Ivy, the inhibitor of lysozyme from an unclassified Novosphingobium, is the target of this 93-residue minibinder. Its site spans several strands and the loops around them, mixing hydrophobic side chains with polar and charged ones.

The target sequence: MIATRIAVTALTFLASAAALAAPPAKAPPVEAYVGKYPFDKVDGVSFLDHPAVRAAVTRAVSDPKARAWLLDAKGSPFPQVKRENAELVVIGCQQHACDRRNWAIYFNPASNRTRVCYSATGAQSRWYNGRGGSRVLAGSCPS

The starting binder: MGLSHREVFALLDRISESLDELARQRPNEEQQKAIRGLRFYIRNFKEFFDGDSDELVPPQAIKRLASEVEYVLEQFPNPSEDAYRVLAILQAQ

Predicted structure:
């Protein structure tokens, strides 16, 4: 009775009601990640996989290449999530070229908005303000 | 076992000393890029963590650090013995 239709043998494995589709665990409050590494899971979800964080980055960052680096972990972030005032801060950079491609996420859990810095070169960075705009500054993220 | 933040900071100090020595050996352009990349990584690591913490650094972060160090050492024909000892400590985690 190991068939994919395990639910068919409800009396050997599963029956009804609450056992059916236990609700998925809700993502934890984003504040639970302070002091965790961005790849650490809280209730099965990492900071970068957190739905509120992903949605905020997707809304803030119009450049699809920058989004891929931030959301697809193409340069694993290494420091712990740090609280700076009202924001949770995560940084990352390209392996072996950390000074030449880097980024930072400044997520505000009160508003579910984020500002994001992305640099493809390390010499200039684009700062997305989380309200549909951006500007270019000299230097790297998080500068 | 593992390494605490305090222990990793001590290893980063030893690597930084090795990088200073390598920088004095007239590195070519690619070697200079490698040194700058690892110095940037170390600076950010130290800015975000408490070097007096006995909390363990996760293995995934140790692996990333080891990879960053190994890459730099591979760019040089004769890095210091201490640089290789630090790398070996990181890789044993």
């Amino acid at each position: 009775m190991i068939a994919t239709r395990i639910a068919v043998t409800a009396l050997t494995f599963l029956a009804s009601a609450a056992a059916l589709a236990a609700p998925p665990a809700k993502a934890p409050p984003v504040e639970a990640y302070v002091g965790k590494y961005p790849f650490d899971k809280v209730d099965g979800v990492s900071f970068l996989d957190h739905p509120a964080v992903r949605a905020a980055v997707t809304r803030a960052v119009s450049d699809p290449k920058a989004r891929a680096w931030l959301l697809d972990a193409k340069g694993s972030p290494f420091p712990q999530v740090k609280r700076e005032n009202a924001e949770l801060v995560v940084i990352g950079c390209q392996q072996h070229a950390c000074d030449r491609r880097n980024w930072a996420i400044y997520f505000n859990p009160a508003s579910n908005r984020t500002r994001v810095c992305y640099s493809a070169t390390g010499a200039q960075s684009r700062w997305y303000n989380g309200r549909g705009g951006s500007r270019v500054l000299a230097g790297s993220c998080p500068s | 076992m593992g390494l605490s933040h305090r222990e990793v900071f001590a290893l980063l100090d030893r690597i930084s000393e090795s990088l200073d020595e390598l920088a004095r050996q007239r590195p070519n352009e690619e070697q200079q890029k490698a040194i700058r990349g690892l110095r940037f990584y170390i600076r950010n690591f130290k800015e975000f963590f408490d070097g007096d913490s006995d909390e363990l650094v996760p293995p995934q972060a140790i692996k990333r650090l080891a990879s960053e160090v190994e890459y730099v050492l591979e760019q040089f024909p004769n890095p210091s013995e201490d640089a290789y000892r630090v790398l070996a400590i990181l890789q044993a985690q």

Every structure and outcome here is computed, and nothing has been measured.

At the start, the binder's second helix lays F40, Y41, F45 and F48 across a surface that includes Ivy's F78, I91 and C98. Its third helix meets Ivy's Y37, F39, Q95 and H96. Each mutant is built from and compared with the incumbent, the best design so far. Mutations are always in the binder.

What do A61->Y and S67->L do in the third helix? The mutant scores below the incumbent. The tyrosine adds contact with Ivy's F78, but leucine loses the serine's hydrogen bonds to Ivy's Q95 and H96, a plausible cost.

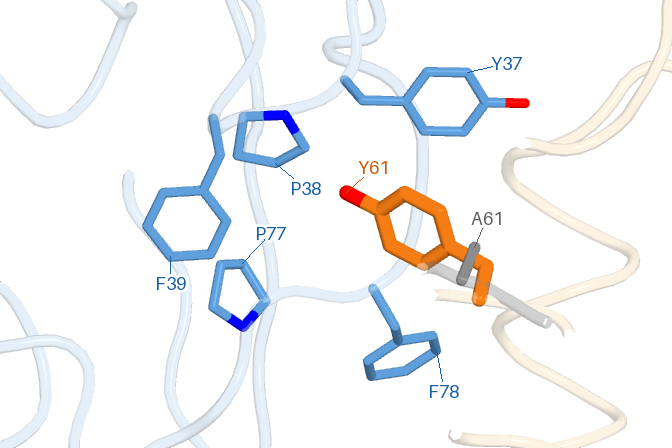
A61->Y is shown near Ivy's Y37 and F78, with the old side chain gray, the new one orange and target residues blue. Only one of the repeated predictions is pictured each time, with dashes for its possible hydrogen bonds; only those that persist from model to model count as bonds in the text.

How about G37->I with A61->L? This pair scores far below the incumbent. Isoleucine, in the second helix, presses against Ivy's H96 and D99, while leucine reaches Ivy's F39 and F78. The binder's K33 loses its backbone hydrogen bond to Ivy's R100, so the added bulk may shift the helix.

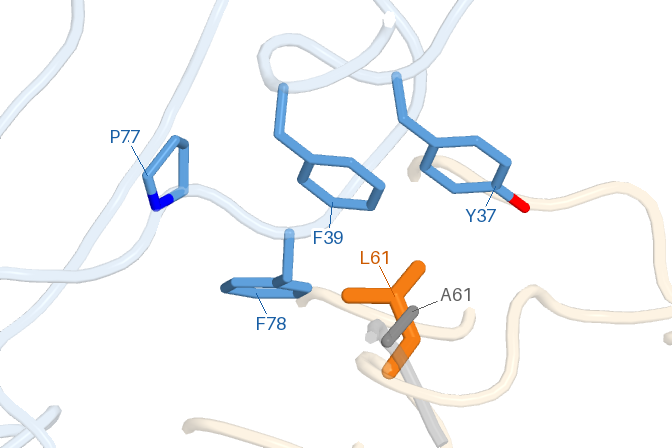
A61->L sits beside Ivy's Y37, F39 and F78.

What happens with F40->Y and F48->V? The result lands far below the incumbent, with no reliable placement on Ivy. Valine may be too small to replace a ring that touches Ivy's P79, K82, V89 and I91, but there are no new contacts to check.

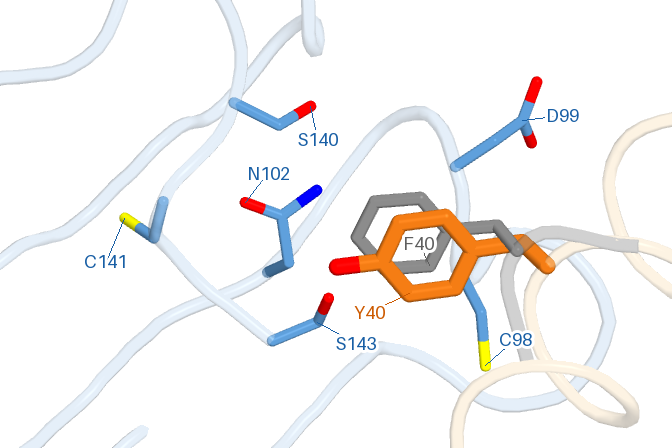
F40->Y appears with Ivy's C98, D99 and N102.

Where do Q60->I and E68->H leave the design? Far below the incumbent, and again its position is uncertain. The original glutamine touches Ivy's F39, while the glutamate lies against Ivy's Q95 and H96 and bonds to the latter's backbone. Either change could be responsible.

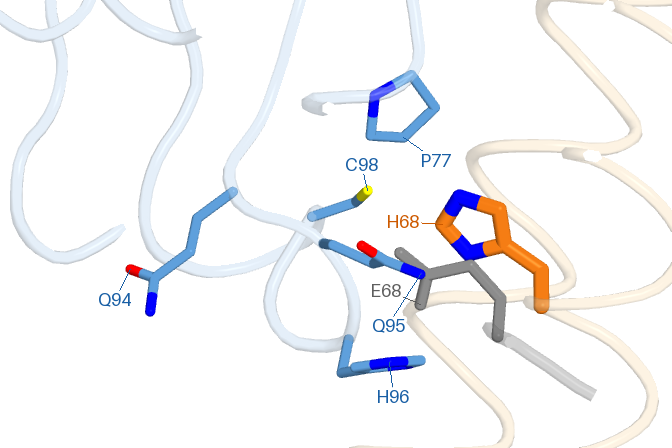
E68->H is drawn near Ivy's Q95 and H96.

What comes of F40->W and E47->R? The mutant scores above the incumbent and replaces it. Tryptophan keeps the old ring's contacts with Ivy's C98, D99 and N102, adds F78 and C93, and hydrogen-bonds to S140. Where glutamate only grazed Ivy's K82, arginine forms a salt bridge with Ivy's E84, touches P142 and bonds to the backbone of S143. Its reach and positive charge seem well suited, though the mutations share the credit.

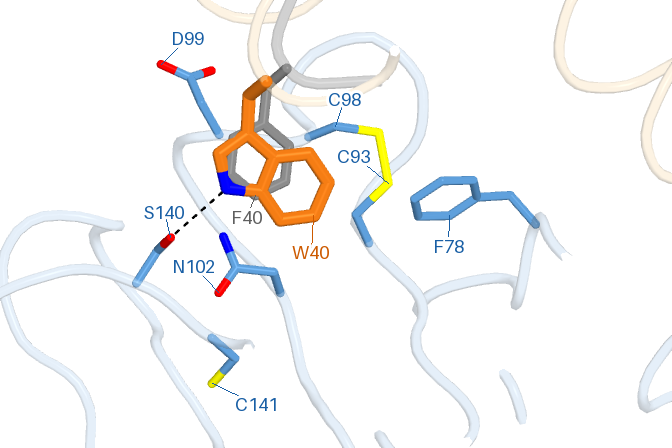
F40->W lies among Ivy's F78, C98, D99 and S140.

How do Y41->P and F49->Y fare? They score level with the incumbent, which stays. Proline still touches Ivy's F78 and C98, though no longer C93. In the binder's loop, the new tyrosine gains a hydrogen bond to Ivy's Q80 as its neighbor F48 loses one, perhaps an even trade.

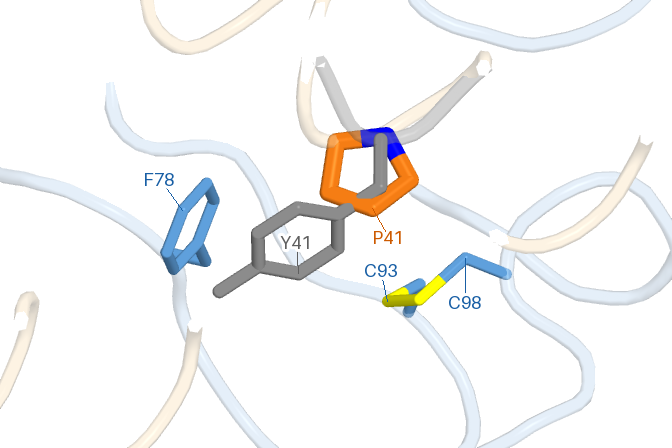
Y41->P faces Ivy's F78, C93 and C98.

And R36->L with A61->R? The score is about the same, so neither is kept. Leucine settles against Ivy's D99, and arginine extends beyond alanine's contact with Ivy's Y37 to F39, F78 and the backbone of P77. Contacts lost by the binder's Y41 and N44 may offset these gains.

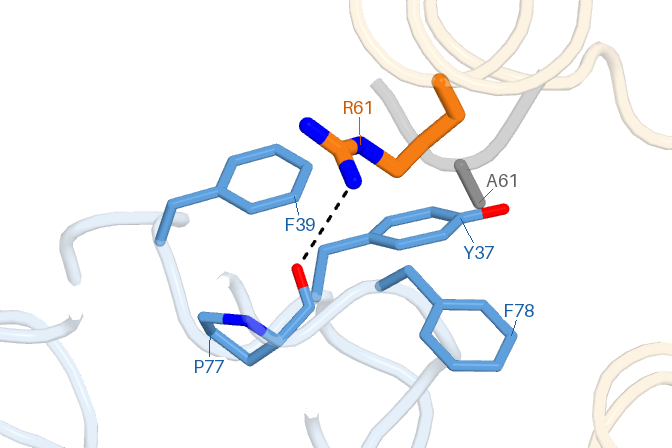
A61->R is pictured with Ivy's Y37, F39, P77 and F78.

What follows from W40->T and F48->Y? The mutant falls far below the incumbent. Of the tryptophan's partners, threonine keeps only Ivy's C98 and D99. Tyrosine loses Ivy's V89 and the backbone bond to Q80, and its hydroxyl may sit poorly on this largely hydrophobic patch.

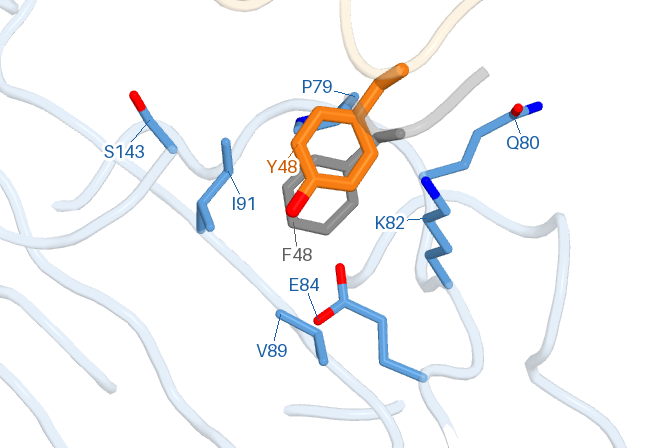
F48->Y appears beside Ivy's P79, K82, V89 and I91.

What about F49->H and Q60->E? Together they score above the incumbent, and both are carried forward. Histidine keeps the phenylalanine's contacts with Ivy's P79 and Q80 and adds hydrogen bonds to Y37 and the Q80 backbone, a plausible benefit of a polar ring. Position 60 moves from Ivy's Y37 to F39, and the binder's R36 and G37 gain bonds to Ivy's D99.

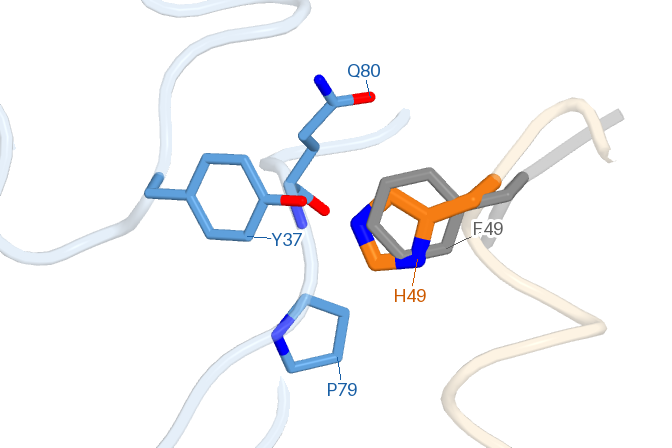
F49->H is shown with Ivy's Y37, P79 and Q80.

How does the design take G37->F and S67->T? It scores below the incumbent. Phenylalanine meets Ivy's H96, A97 and C98, but the glycine's backbone bond to Ivy's D99 goes, along with the nearby links from the binder's K33 and R36. Threonine, despite its hydroxyl, only brushes Ivy's Q95 and H96.

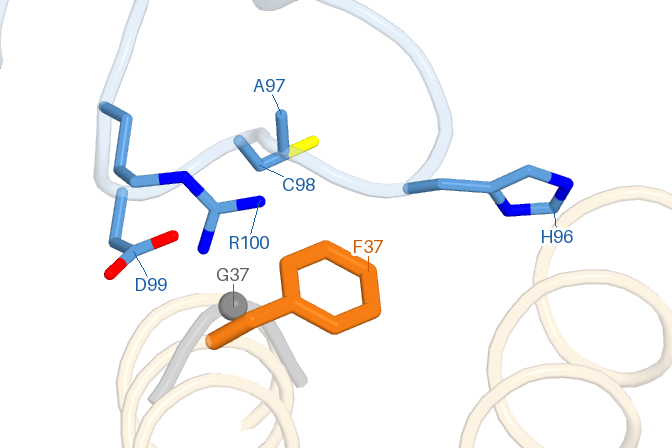
G37->F sits by Ivy's loop from H96 to R100.

What is the effect of Y41->F and Q91->K? The score hardly moves, and the incumbent stays. Phenylalanine touches Ivy's F78 and C98 as tyrosine does, suggesting the hydroxyl is dispensable. Position 91, in the fourth helix, makes no lasting contact either way.

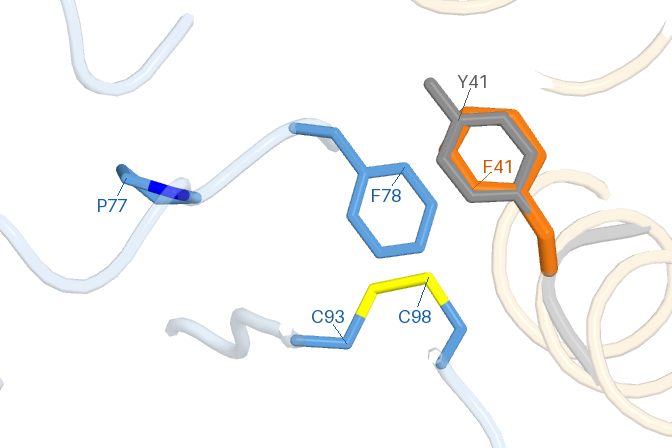
Y41->F is drawn with Ivy's F78 and C98.

Where do K33->E and W40->Y land? Roughly level with the incumbent, so they are set aside. Glutamate still touches Ivy's R100, without the backbone bond. Tyrosine covers much of the tryptophan's footprint and keeps its bond to the backbone of Ivy's C141.

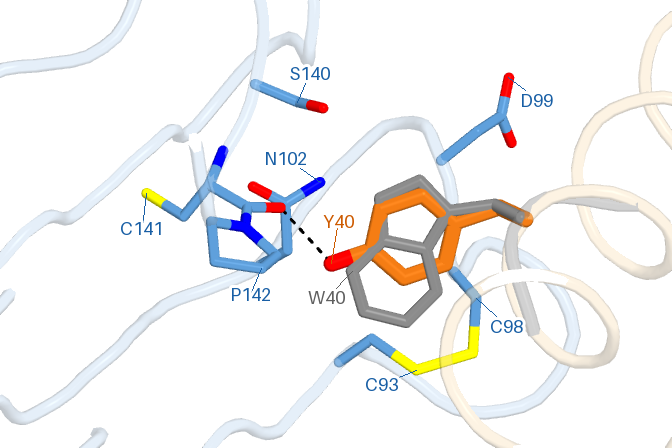
W40->Y lies near Ivy's C98, D99, N102 and C141.

What do G37->S and F48->M bring? This mutant about ties the incumbent, which remains. Serine trades the glycine's bond to Ivy's D99 for bonds to the backbone of H96, A97 and C98. Methionine retains Ivy's P79, K82, V89 and I91, so a flexible hydrophobic chain can apparently stand in for the ring.

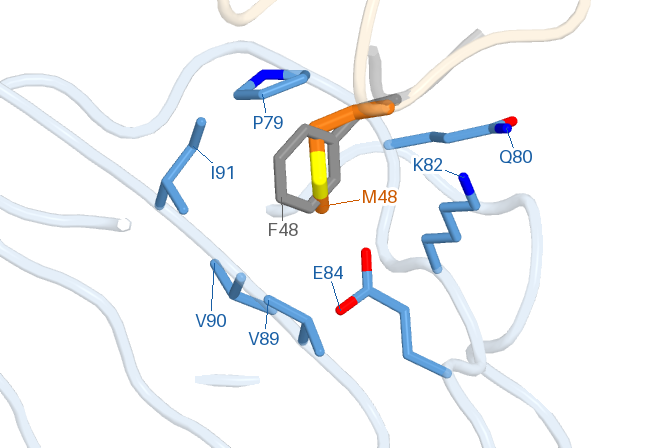
F48->M faces Ivy's P79, K82, V89 and I91.

How do N44->E and H49->S compare? They score about the same and are not kept. Glutamate, like asparagine, rests on Ivy's I91 and P142. Serine keeps only Ivy's Q80, and the binder's R47 loses its salt bridge. The contacts do not explain why this costs so little.

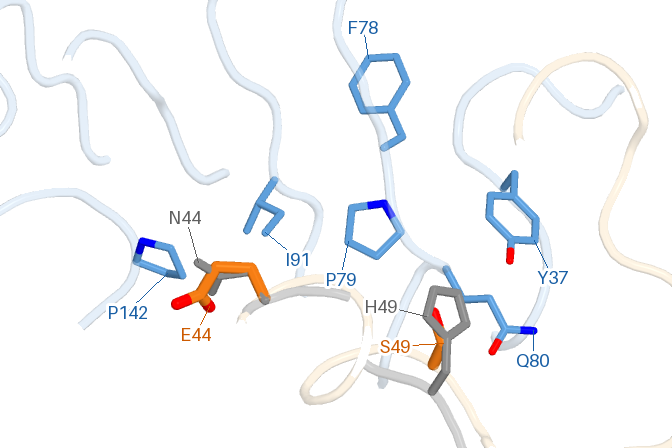
H49->S and N44->E appear with Ivy's Y37, Q80, I91 and P142.

And A61->G with Y71->W? The score is essentially unchanged, leaving the incumbent in place. Glycine gives up most of the alanine's contact with Ivy's Y37 and F39, while tryptophan simply takes the tyrosine's place against Ivy's H96.

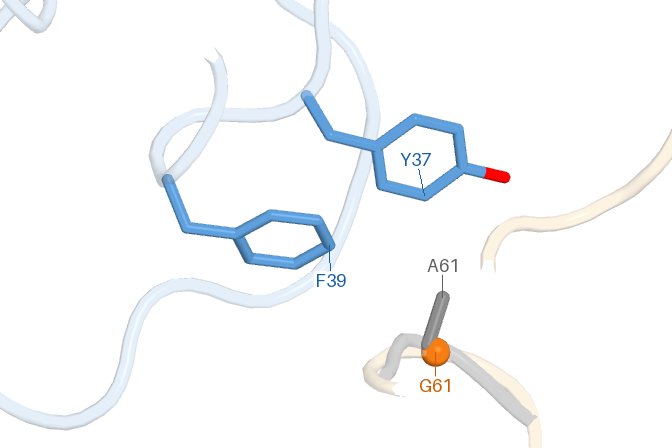
A61->G is pictured beside Ivy's Y37 and F39.

What happens with W40->N and E60->M? The mutant scores on a par with the incumbent and does not replace it. Methionine keeps the contact with Ivy's F39. Asparagine touches only Ivy's C98 and D99, just as threonine does, which points to F48->Y as the likelier cause of that earlier drop.

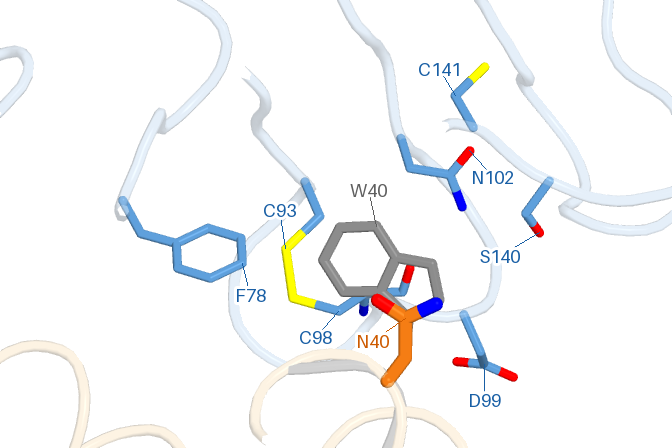
W40->N sits near Ivy's C98, D99 and N102.

What comes of G37->K and R64->S? They score far below the incumbent. Lysine bonds to the backbone of Ivy's H96 but brings a positive charge close to Ivy's R100, and the binder's K33 and R36 lose their links to that loop. Serine touches Ivy's P77, which the arginine hardly reaches in the incumbent, so lysine is the stronger suspect.

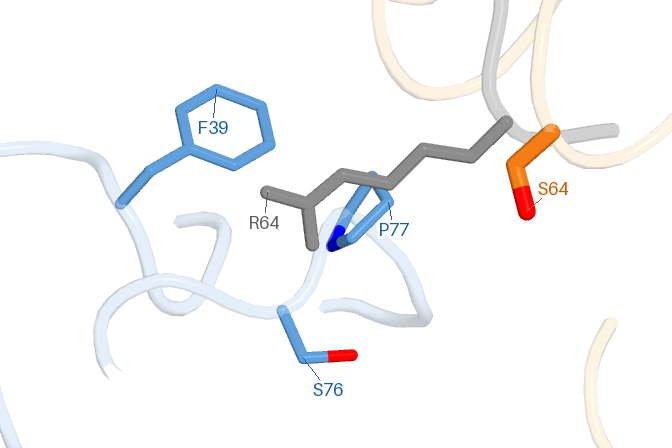
R64->S is shown with Ivy's F39, S76 and P77.

How do W40->F and Y71->S fare? They come out level with the incumbent, which stays. Phenylalanine retains just Ivy's C98, D99 and N102, and serine still touches Ivy's H96. This hints that E47->R matters in the earlier gain, though no mutant tests it alone.

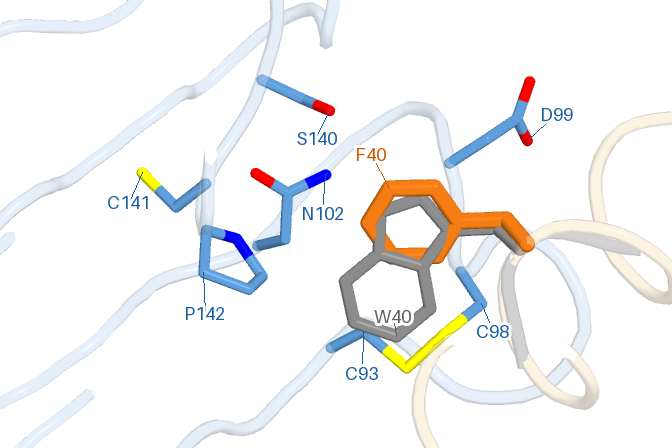
W40->F is drawn among Ivy's C98, D99 and N102.

The best design carries F40->W, E47->R, F49->H and Q60->E. It scores far above the start, with a confidently predicted interface.

Its sequence: MGLSHREVFALLDRISESLDELARQRPNEEQQKAIRGLRWYIRNFKRFHDGDSDELVPPEAIKRLASEVEYVLEQFPNPSEDAYRVLAILQAQ

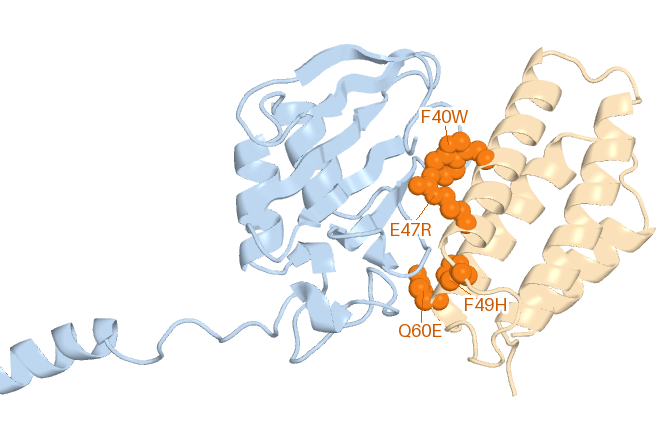
The final complex shows Ivy in pale blue and the binder in pale orange, with side chains that differ from the start as orange spheres.

The predictions favor a binder whose second helix carries the interface, although paired mutations make each preference an inference. Position 48 suits a sizable hydrophobic side chain, phenylalanine or methionine, against Ivy's P79, V89 and I91. Position 37 suits glycine or serine beside Ivy's H96 to R100 loop. Arginine at 47 complements Ivy's E84. Tryptophan at 40 and histidine at 49 make broad contacts, yet smaller residues can score as well. On the third helix, the predictions favor keeping S67 and E68 against Ivy's Q95 and H96, while positions 60, 61 and 71 allow some variety.

The choices to avoid are those seen only in lower-scoring mutants, chiefly bulky residues at 37, valine or tyrosine at 48, leucine or threonine at 67, and histidine at 68.